# Designing a minibinder against ApaG

An arginine on one of the β-strands of the protein ApaG brings a positive charge to the site explored here. Nearby are more strands and a loop of valines, glycines and a proline. The binder, a 79-residue miniprotein, faces this surface with two helices.

The ApaG sequence: MYISITRDIQVTALPDFLPDRSDPDQDRYFWSYTIEIANLGRVRVQLLSRHWIVIDANGRREEVRGPGVVGEQPVLEPGETFRYASGCPLATPSGMMQGSYRMITDAGETFDVEVPAFSLDSPLSRPTLN

The starting binder: EEFSFTLKFKNIEVSEEQIKEVTEIIIENAGIELMLFYESNGGDEAKLKKAIKLYVKYYFKQEFGIEVSDDDFEVILNQ

A model of the two together, with the target as the first chain:
Amino acid sequence: MYISITRDIQVTALPDFLPDRSDPDQDRYFWSYTIEIANLGRVRVQLLSRHWIVIDANGRREEVRGPGVVGEQPVLEPGETFRYASGCPLATPSGMMQGSYRMITDAGETFDVEVPAFSLDSPLSRPTLN
Amino acid sequence: EEFSFTLKFKNIEVSEEQIKEVTEIIIENAGIELMLFYESNGGDEAKLKKAIKLYVKYYFKQEFGIEVSDDDFEVILNQ
């Protein structure tokens, strides 16, 4: 479990390797990840957009930017929590994800909330030894 | 065999190439999330179309600087 807090917005990431959705013989590795976003502060915010950075075991980096999460731009009142799950396919048996969410307040101020960097690990990620 | 949809524009000038590019970006960047959203909402087509419209407005702004409103186009879900 990975946790970060930015301006009283807590982001929790929980990745899970899914062997049933993976095929190592075809270099197909799949993780689910559950994200929890909790407004621990006193200011209502709305999630506008996301920015993901995905890095595989070979150092290949991909960036994804999009509006909202899972087709929504959730509004978080003070004390509210929004939870969602999504998936990440890689061609390698390990990697990592990190990113941010752009938030807006009722006063029109925008700011970025950190998504904690989290490892995409699997039991198939073993170094070769001689 | 993949998730797909068609965009029909009205009331605004956008090119067929711009429409194609935004459609491809949405499928590549958000196709998995949109399918999960659709399934979690019990296959609600109206909610899926609304979610796709969010992406269309975002990517037209990001890629071309074009402000698109909900009334400028229709989303047609392909089988």
């Amino acid at each position: 479990m990975y946790i970060s807090i930015t301006r009283d917005i807590q982001v929790t990431a929980l990745p899970d390797f899914l062997p049933d959705r993976s095929d190592p013989d075809q270099d197909r590795y799949f993780w689910s990840y559950t994200i929890e976003i909790a407004n621990l502060g006193r200011v209502r915010v709305q999630l506008l957009s996301r920015h993901w950075i995905v890095i595989d075991a070979n150092g290949r980096r991909e960036e994804v930017r999009g509006p909202g999460v899972v087709g929504e731009q959730p509004v978080l009142e003070p004390g509210e929590t929004f939870r969602y799950a999504s998936g990440c396919p890689l061609a390698t048996p390990s990697g990592m994800m990190q990113g941010s969410y752009r938030m807006i307040t009722d006063a029109g101020e925008t700011f970025d909330v950190e998504v904690p960097a989290f490892s995409l690990d699997s039991p198939l990620s073993r170094p070769t030894l001689n | 065999e993949e998730f797909s949809f068609t965009l029909k524009f009205k009331n605004i000038e956008v090119s067929e190439e711009q429409i194609k590019e935004v459609t491809e970006i949405i499928i590549e960047n958000a196709g998995i999330e949109l399918m999960l959203f659709y399934e979690s909402n019990g296959g609600d087509e109206a909610k899926l179309k609304k979610a796709i419209k969010l992406y269309v407005k975002y990517y037209f702004k990001q890629e071309f600087g074009i402000e698109v409103s909900d009334d400028d186009f229709e989303v047609i879900l392909n089988q």

Every structure and every effect on binding below comes from computation, with no experiment behind it. Each step mutates the parent, meaning the best design so far, and is compared with it. Binder positions 19 to 39 belong to the first helix, and 51 to 63 to the second.

1. The binder's Asn29 rests against ApaG's Val64, while its Glu33 forms a salt bridge with that arginine, Arg50, and touches the target's Val70. Assume p.Asn29Ser/p.Glu33Leu is introduced. Is binding predicted to drop? Yes, and the parent stays. The variant cannot be placed reliably on the target. Leucine cannot pair with arginine, a plausible cause, though the serine may contribute.

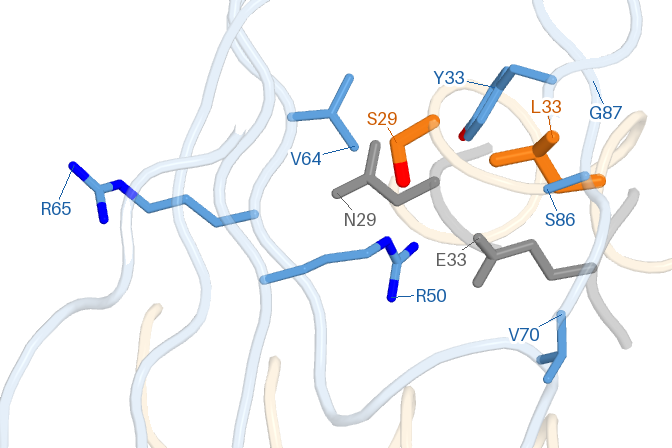
The p.Asn29Ser/p.Glu33Leu changes near ApaG's Arg50, Val64 and Val70, with old side chains gray, new ones orange and target residues blue. Dashes in these pictures mark polar contacts in a single prediction; the text counts only contacts that most of the models share.

2. Is complex formation favoured or disfavoured by p.Asn29His/p.Ala30Asn, where the binder's Asn29 meets ApaG's Val64 and its Ala30 only grazes Arg50? Favoured, by prediction, and this becomes the parent. His29 keeps the Val64 contact, Asn30 hydrogen-bonds to Arg50, and the binder's Tyr55 gains a hydrogen bond to the target's Gly71 backbone. An amide oxygen is a natural partner for arginine, but neither mutation is tested alone.

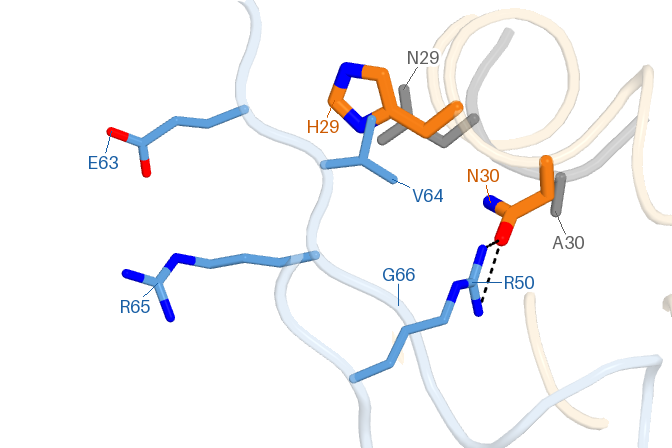
The p.Asn29His/p.Ala30Asn changes beside ApaG's Arg50, Val64 and Arg65.

3. The binder's Asn30 and Glu33 both engage ApaG's Arg50, and Glu33 also touches Val70 and Ser86 and hydrogen-bonds to the Val70 backbone. Does p.Asn30Asp/p.Glu33Asp hurt or help? It hurts predicted binding, leaving no dependable model of the complex. Extra negative charge near an arginine seems not to be enough, and the shorter Asp33 may fall short of its partners.

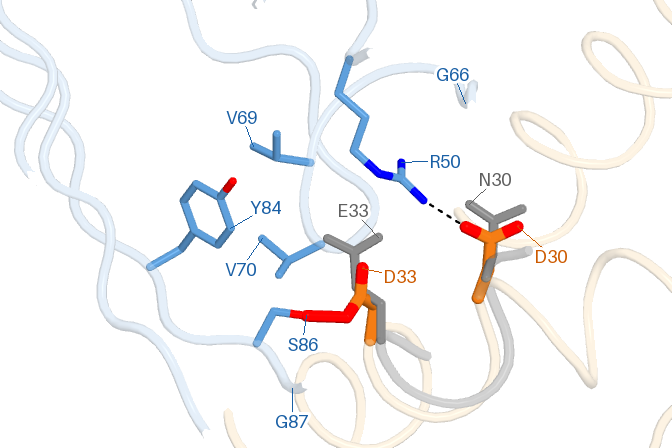
The p.Asn30Asp/p.Glu33Asp changes near ApaG's Arg50, Val70 and Ser86.

4. Suppose we make p.Asn30Leu/p.Ala51Thr/p.Leu54Ile/p.Tyr59Thr. Asn30 bonds to ApaG's Arg50, Ala51 and Leu54 cover the target's loop around Gly71, and Tyr59 touches its Pro67 and bonds to its Arg65 backbone. Is binding predicted to drop? Yes, steeply, and the binder's placement becomes uncertain. Leucine cannot hydrogen-bond through its side chain, and three β-branched residues may strain the second helix.

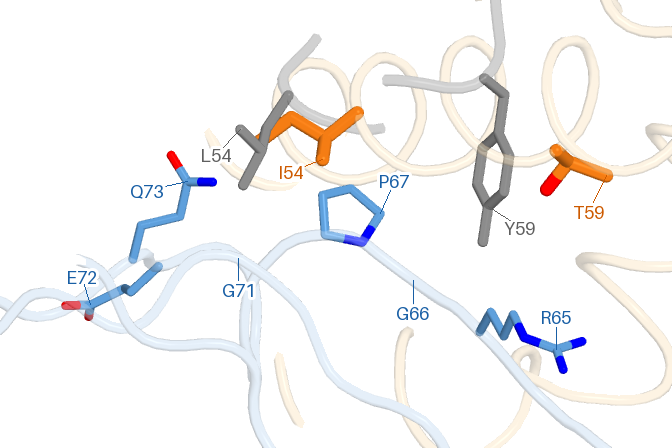
The p.Leu54Ile/p.Tyr59Thr changes near ApaG's Arg65, Pro67 and Gly71.

5. Is the complex favoured or disfavoured by p.Thr6Ser/p.Ile32Thr/p.Tyr59His/p.Ser69Thr? Ile32 lies against ApaG's Phe30, Gly87 and Pro89, and Tyr59 meets its Arg65 and Pro67. The binder's Thr6, in a strand, and Ser69, in a loop, make no lasting contact. The complex is strongly disfavoured in the prediction, with no convincing binding geometry. Which mutation is responsible is unresolved.

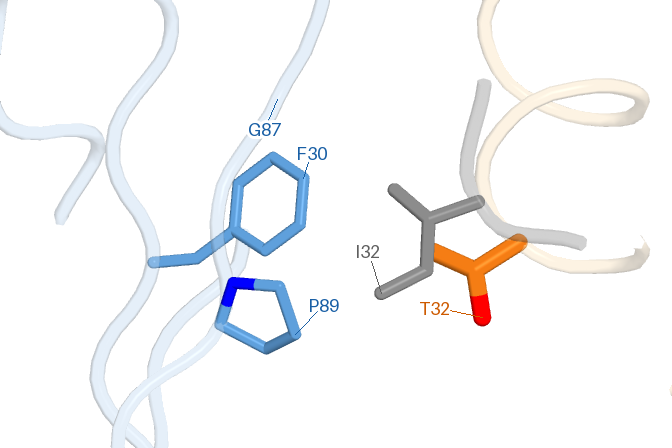
The p.Ile32Thr change beside ApaG's Phe30, Gly87 and Pro89.

6. Does p.Asn30His, replacing the amide that hydrogen-bonds to ApaG's Arg50, hurt or help? It hurts badly in the model, which no longer finds a trustworthy arrangement. This lone mutation shows how particular the position is. The ring probably cannot reproduce asparagine's bonding geometry in the space available.

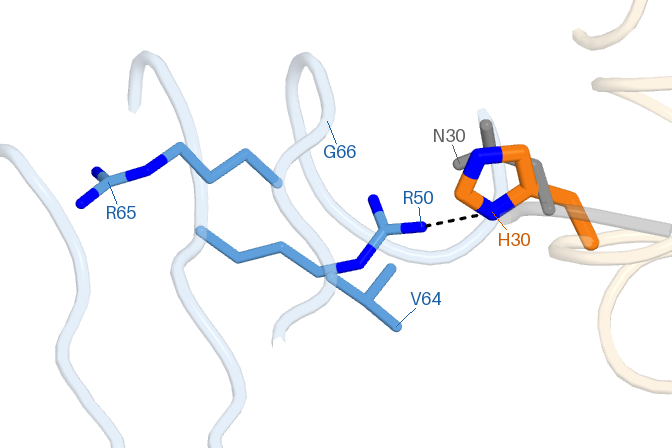
The p.Asn30His change near ApaG's Arg50, Val64 and Arg65.

7. The binder's Glu39 has no persistent contact with ApaG. With p.Glu39Asp, is binding predicted to drop? No, it stays about level, and the parent is kept. Asp39 makes no stable contact either, so shortening this acid presumably costs little.

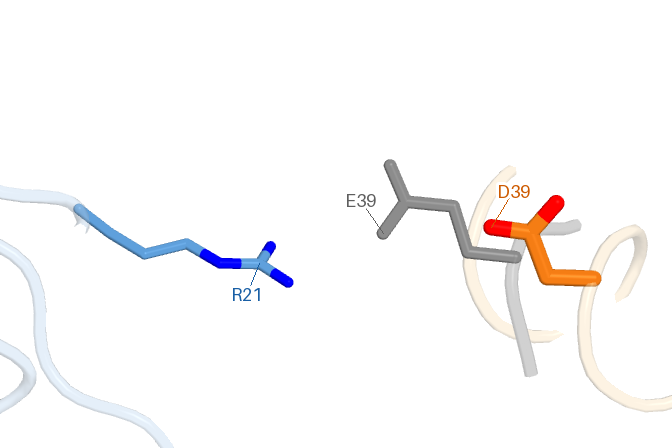
The p.Glu39Asp change with ApaG's Arg21.

8. The binder's Tyr55 lies on ApaG's Pro67 and Gly71 and bonds to the Gly71 backbone. Is association favoured or disfavoured by p.Tyr55Arg? Heavily disfavoured, the prediction says, and no reliable complex emerges. A long cationic side chain may be a poor match for an uncharged loop flanked by the target's own arginines.

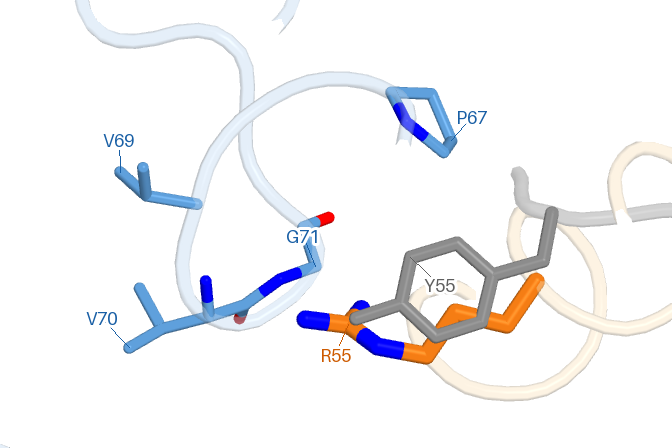
The p.Tyr55Arg change beside ApaG's Pro67, Val70 and Gly71.

9. Does p.Glu33Arg/p.Leu36Asn/p.Glu39Leu/p.Tyr58Arg hurt or help? Glu33 pairs with ApaG's Arg50, Leu36 touches its Ser86, Tyr58 covers its Gly66 and Pro67, and Glu39 has no regular partner. Predicted binding suffers greatly, and the docking is unresolved. Likely causes include putting a positive charge opposite Arg50 and giving up nonpolar packing.

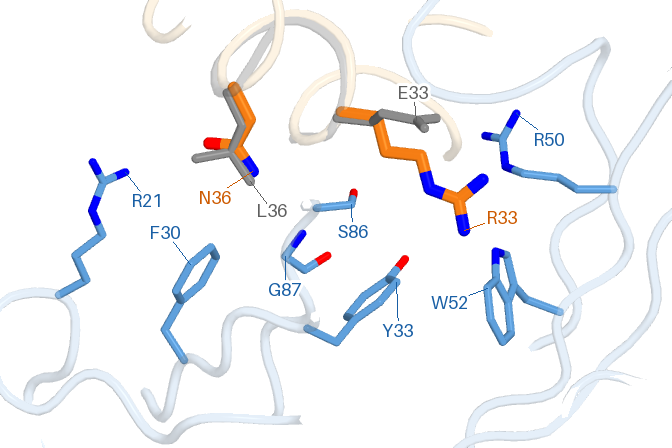
The p.Glu33Arg/p.Leu36Asn changes, overlaid on the parent's pose near ApaG's Phe30, Arg50 and Ser86.

10. Assume p.Ile32Ser/p.Glu33Ala/p.Leu77Phe. Ile32 sits against ApaG's Phe30, Gly87 and Pro89, Glu33 bridges to its Arg50, and Leu77, in a binder strand, stays clear of the target. Is binding predicted to fall? Yes, sharply, with no secure placement. Trimming two neighbouring interface residues probably sacrifices both packing and the salt bridge.

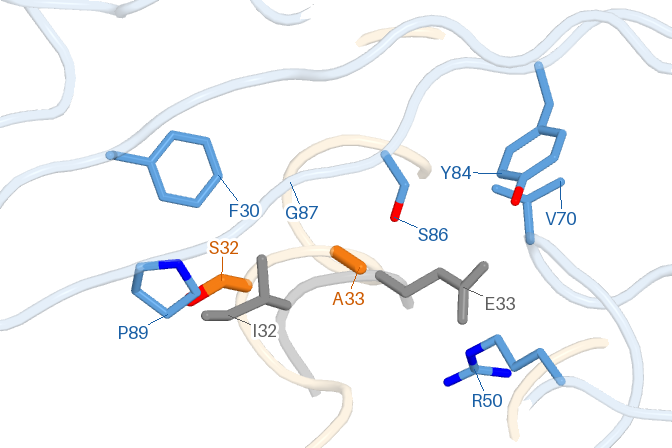
The p.Ile32Ser/p.Glu33Ala changes near ApaG's Phe30, Arg50 and Pro89.

11. Is the complex favoured or disfavoured by p.Asn30His/p.Glu39Gly/p.Leu54Ala/p.Tyr55Arg? Asn30 bonds to ApaG's Arg50, Leu54 and Tyr55 cover its Pro67 and Gly71, and Glu39 is unengaged. It is predicted to be strongly disfavoured, and the model fails to settle on a pose. His30 and Arg55 are each damaging alone, so this says little about the other two mutations.

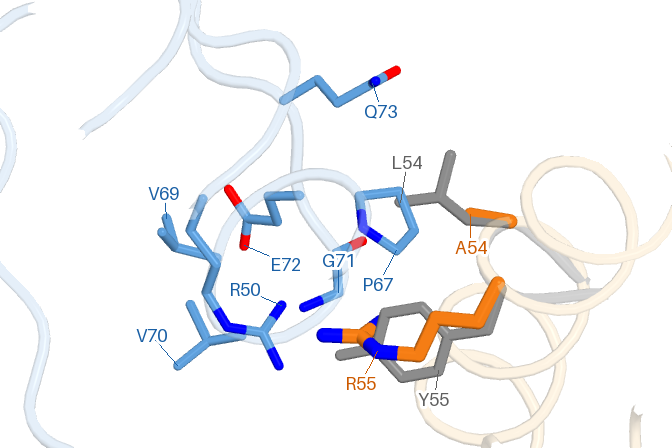
The p.Leu54Ala/p.Tyr55Arg changes, overlaid on the parent's pose near ApaG's Pro67, Gly71 and Gln73.

12. The binder's Ala51 touches ApaG's Gly71, and its Tyr58 lies over Gly66 and Pro67. Does p.Ala51Lys/p.Tyr58Lys hurt or help? It hurts predicted binding severely, and no clear binding mode remains. Glycine and proline offer surface suited to a methyl group or flat ring, which flexible, charged lysines probably cover poorly.

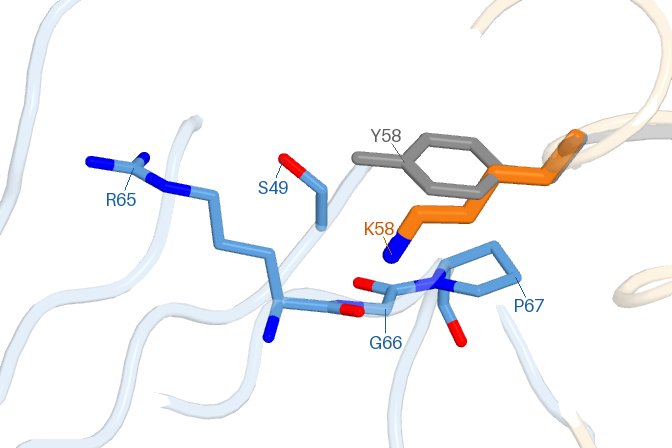
The p.Tyr58Lys change, overlaid on the parent's pose near ApaG's Ser49, Gly66 and Pro67.

13. Take p.Asn30Arg/p.Ala51Val/p.Leu54Ile/p.Tyr55Trp, which replaces a hydrogen-bond partner of ApaG's Arg50 and three residues lining its Pro67 to Gln73 loop. Is binding predicted to drop? Yes, by a lot, and the complex cannot be modelled with confidence. Arg30 may repel the target's Arg50, while bulkier residues may crowd the loop.

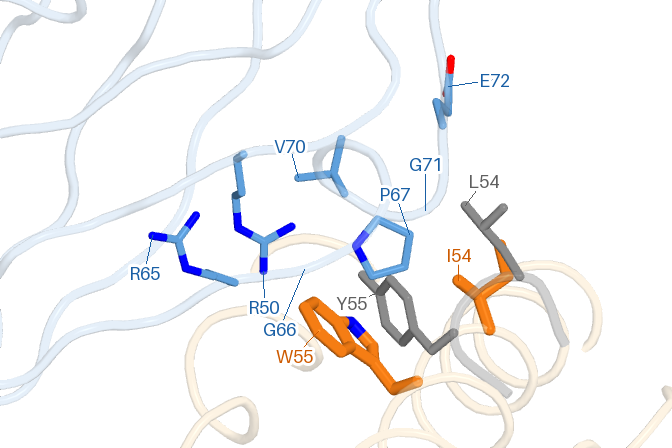
The p.Leu54Ile/p.Tyr55Trp changes near ApaG's Pro67, Val70 and Gly71.

14. Is complex formation favoured or disfavoured by p.Tyr55Asn, which removes the ring that touches ApaG's Pro67 and Gly71 and bonds to the Gly71 backbone? Favoured, in the prediction, and we have a new parent. Asn55 keeps only the Pro67 contact, so contacts do not explain the gain. Set beside step 8, it suggests that a compact, neutral residue fits here and that the tyrosine's hydrogen bond is dispensable.

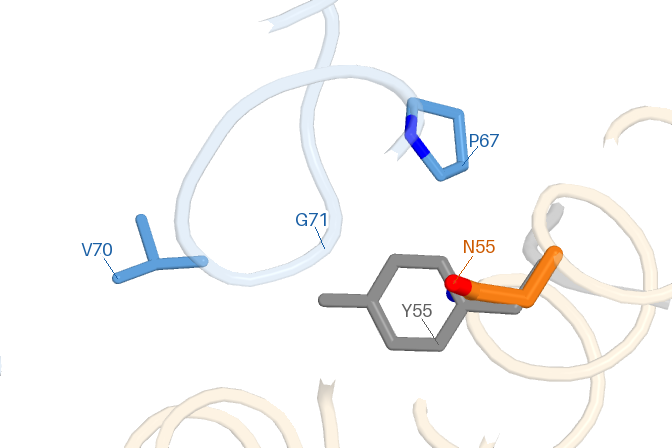
The p.Tyr55Asn change beside ApaG's Pro67, Val70 and Gly71.

15. Does p.Phe37Ile/p.Tyr59Phe/p.Glu63Asp hurt or help? Phe37 touches ApaG's Val70, Gly71 and Glu72, Tyr59 touches its Arg65 and Pro67 and bonds to the Arg65 backbone, and the binder's Glu63 has no steady partner. It helps predicted binding, and all three are carried forward. Ile37 retains Val70, Phe59 leans on Arg65, and Asp63 forms a salt bridge with that arginine. The binder's His29 and Asn30 also gain hydrogen bonds to the Arg65 backbone, and its Glu28 is no longer close to the like-charged Glu62 of ApaG. Fuller engagement of Arg65 may outweigh the losses, which include His29's backbone bond to Arg50 and Glu33's packing against Ser86.

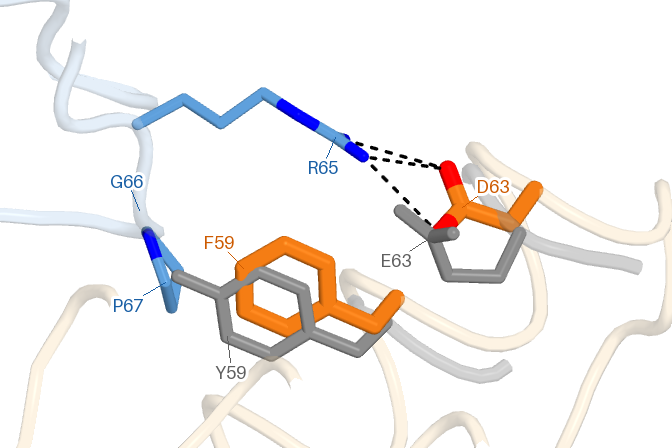
The p.Tyr59Phe/p.Glu63Asp changes near ApaG's Arg65, Gly66 and Pro67.

16. The binder's Asn30 now bonds to ApaG's Arg50 and Arg65 backbone, and its Leu36 touches the target's Phe30 and Ser86. Assume p.Asn30Glu/p.Leu36Met. Is binding predicted to drop? Yes, substantially, so the parent stands. Glu30 forms a salt bridge with Arg50, but Glu33 loses its own, and His29 lets go of the target's Val64 and Arg65. Met36 trades Phe30 for Gly87. The new acid appears to compete for the arginine and unsettle its neighbours, though methionine may share the blame.

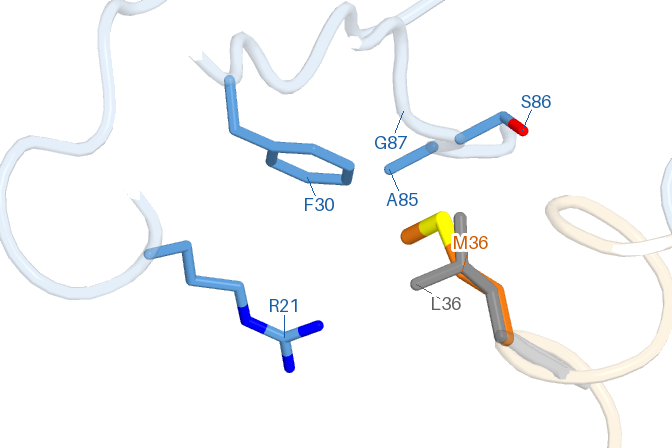
The p.Leu36Met change near ApaG's Phe30, Ser86 and Gly87.

17. Is association favoured or disfavoured by p.Leu36Val/p.Ile37Leu/p.Leu54Glu/p.Tyr58Glu? On ApaG, Leu36 meets Phe30 and Ser86, Ile37 meets Val70, Leu54 meets Pro67 and Gln73, and Tyr58 meets Ser49, Gly66 and Pro67. The prediction is strongly against it and gives no credible pose. Burying two carboxylates against the proline and its uncharged neighbours would probably be costly.

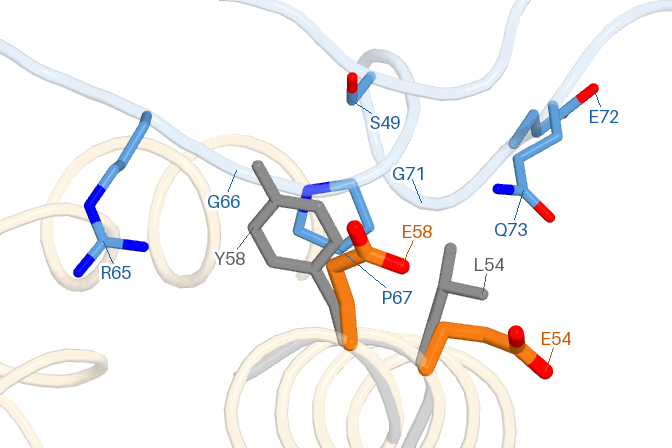
The p.Leu54Glu/p.Tyr58Glu changes, overlaid on the parent's pose near ApaG's Gly66, Pro67 and Gln73.

18. Does p.Ile19Thr/p.Gly31Leu/p.Ile32Thr/p.Lys61Glu hurt or help? Of these, only Ile32 consistently touches ApaG, at Phe30 and Pro89. It helps in the prediction, and the variant becomes the parent. Thr32 keeps those contacts and reaches the target's Gly87, the other three make no lasting contact, and Glu33 loses a hydrogen bond to ApaG's Ser86. The contacts offer little explanation, though replacing glycine with leucine may steady the helix. Thr32 also appears in step 5, so its effect cannot be read from either group of mutations.

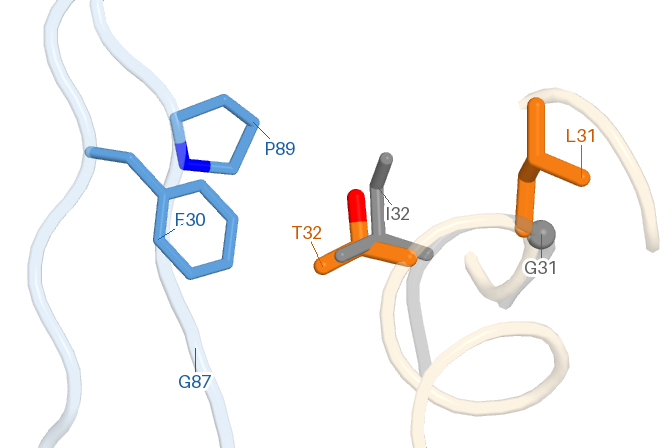
The p.Gly31Leu/p.Ile32Thr changes near ApaG's Phe30, Gly87 and Pro89.

The best design combines steps 2, 14, 15 and 18. Its interface is confidently modelled, and it is predicted to bind far better than the starting binder.

Its sequence: EEFSFTLKFKNIEVSEEQTKEVTEIIIEHNLTELMLIYESNGGDEAKLKKAIKLNVKYFFEQDFGIEVSDDDFEVILNQ

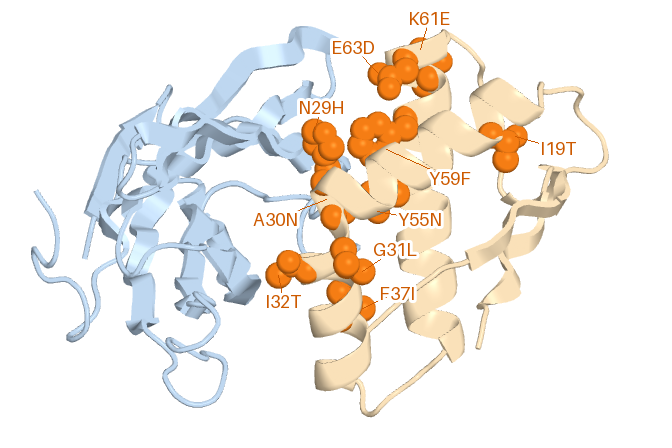
The final complex, with ApaG pale blue, the binder pale orange and side chains that differ from the start as orange spheres.

So what does ApaG want? The predictions favour well-matched partners for its arginines. Arg50 takes an amide at binder position 30 and a glutamate at 33, which also bonds to the Val70 backbone. Arg65 takes Phe59 and Asp63 alongside it, with His29 and Asn30 bonding to its backbone. The binder's Glu39 pairs with ApaG's Arg21 in the final model, though the value of that bridge is untested.

Elsewhere the predictions favour uncharged packing: the binder's Thr32 and Leu36 around ApaG's Phe30, Ile37 against Val70, and Leu54, a compact Asn55 and an aromatic Tyr58 over Pro67. They argue most directly against histidine at binder position 30 and arginine at 55. Steps with several mutations also caution against replacing Glu33, adding a second acid at position 30, or laying charged side chains over the target's glycine and proline loop.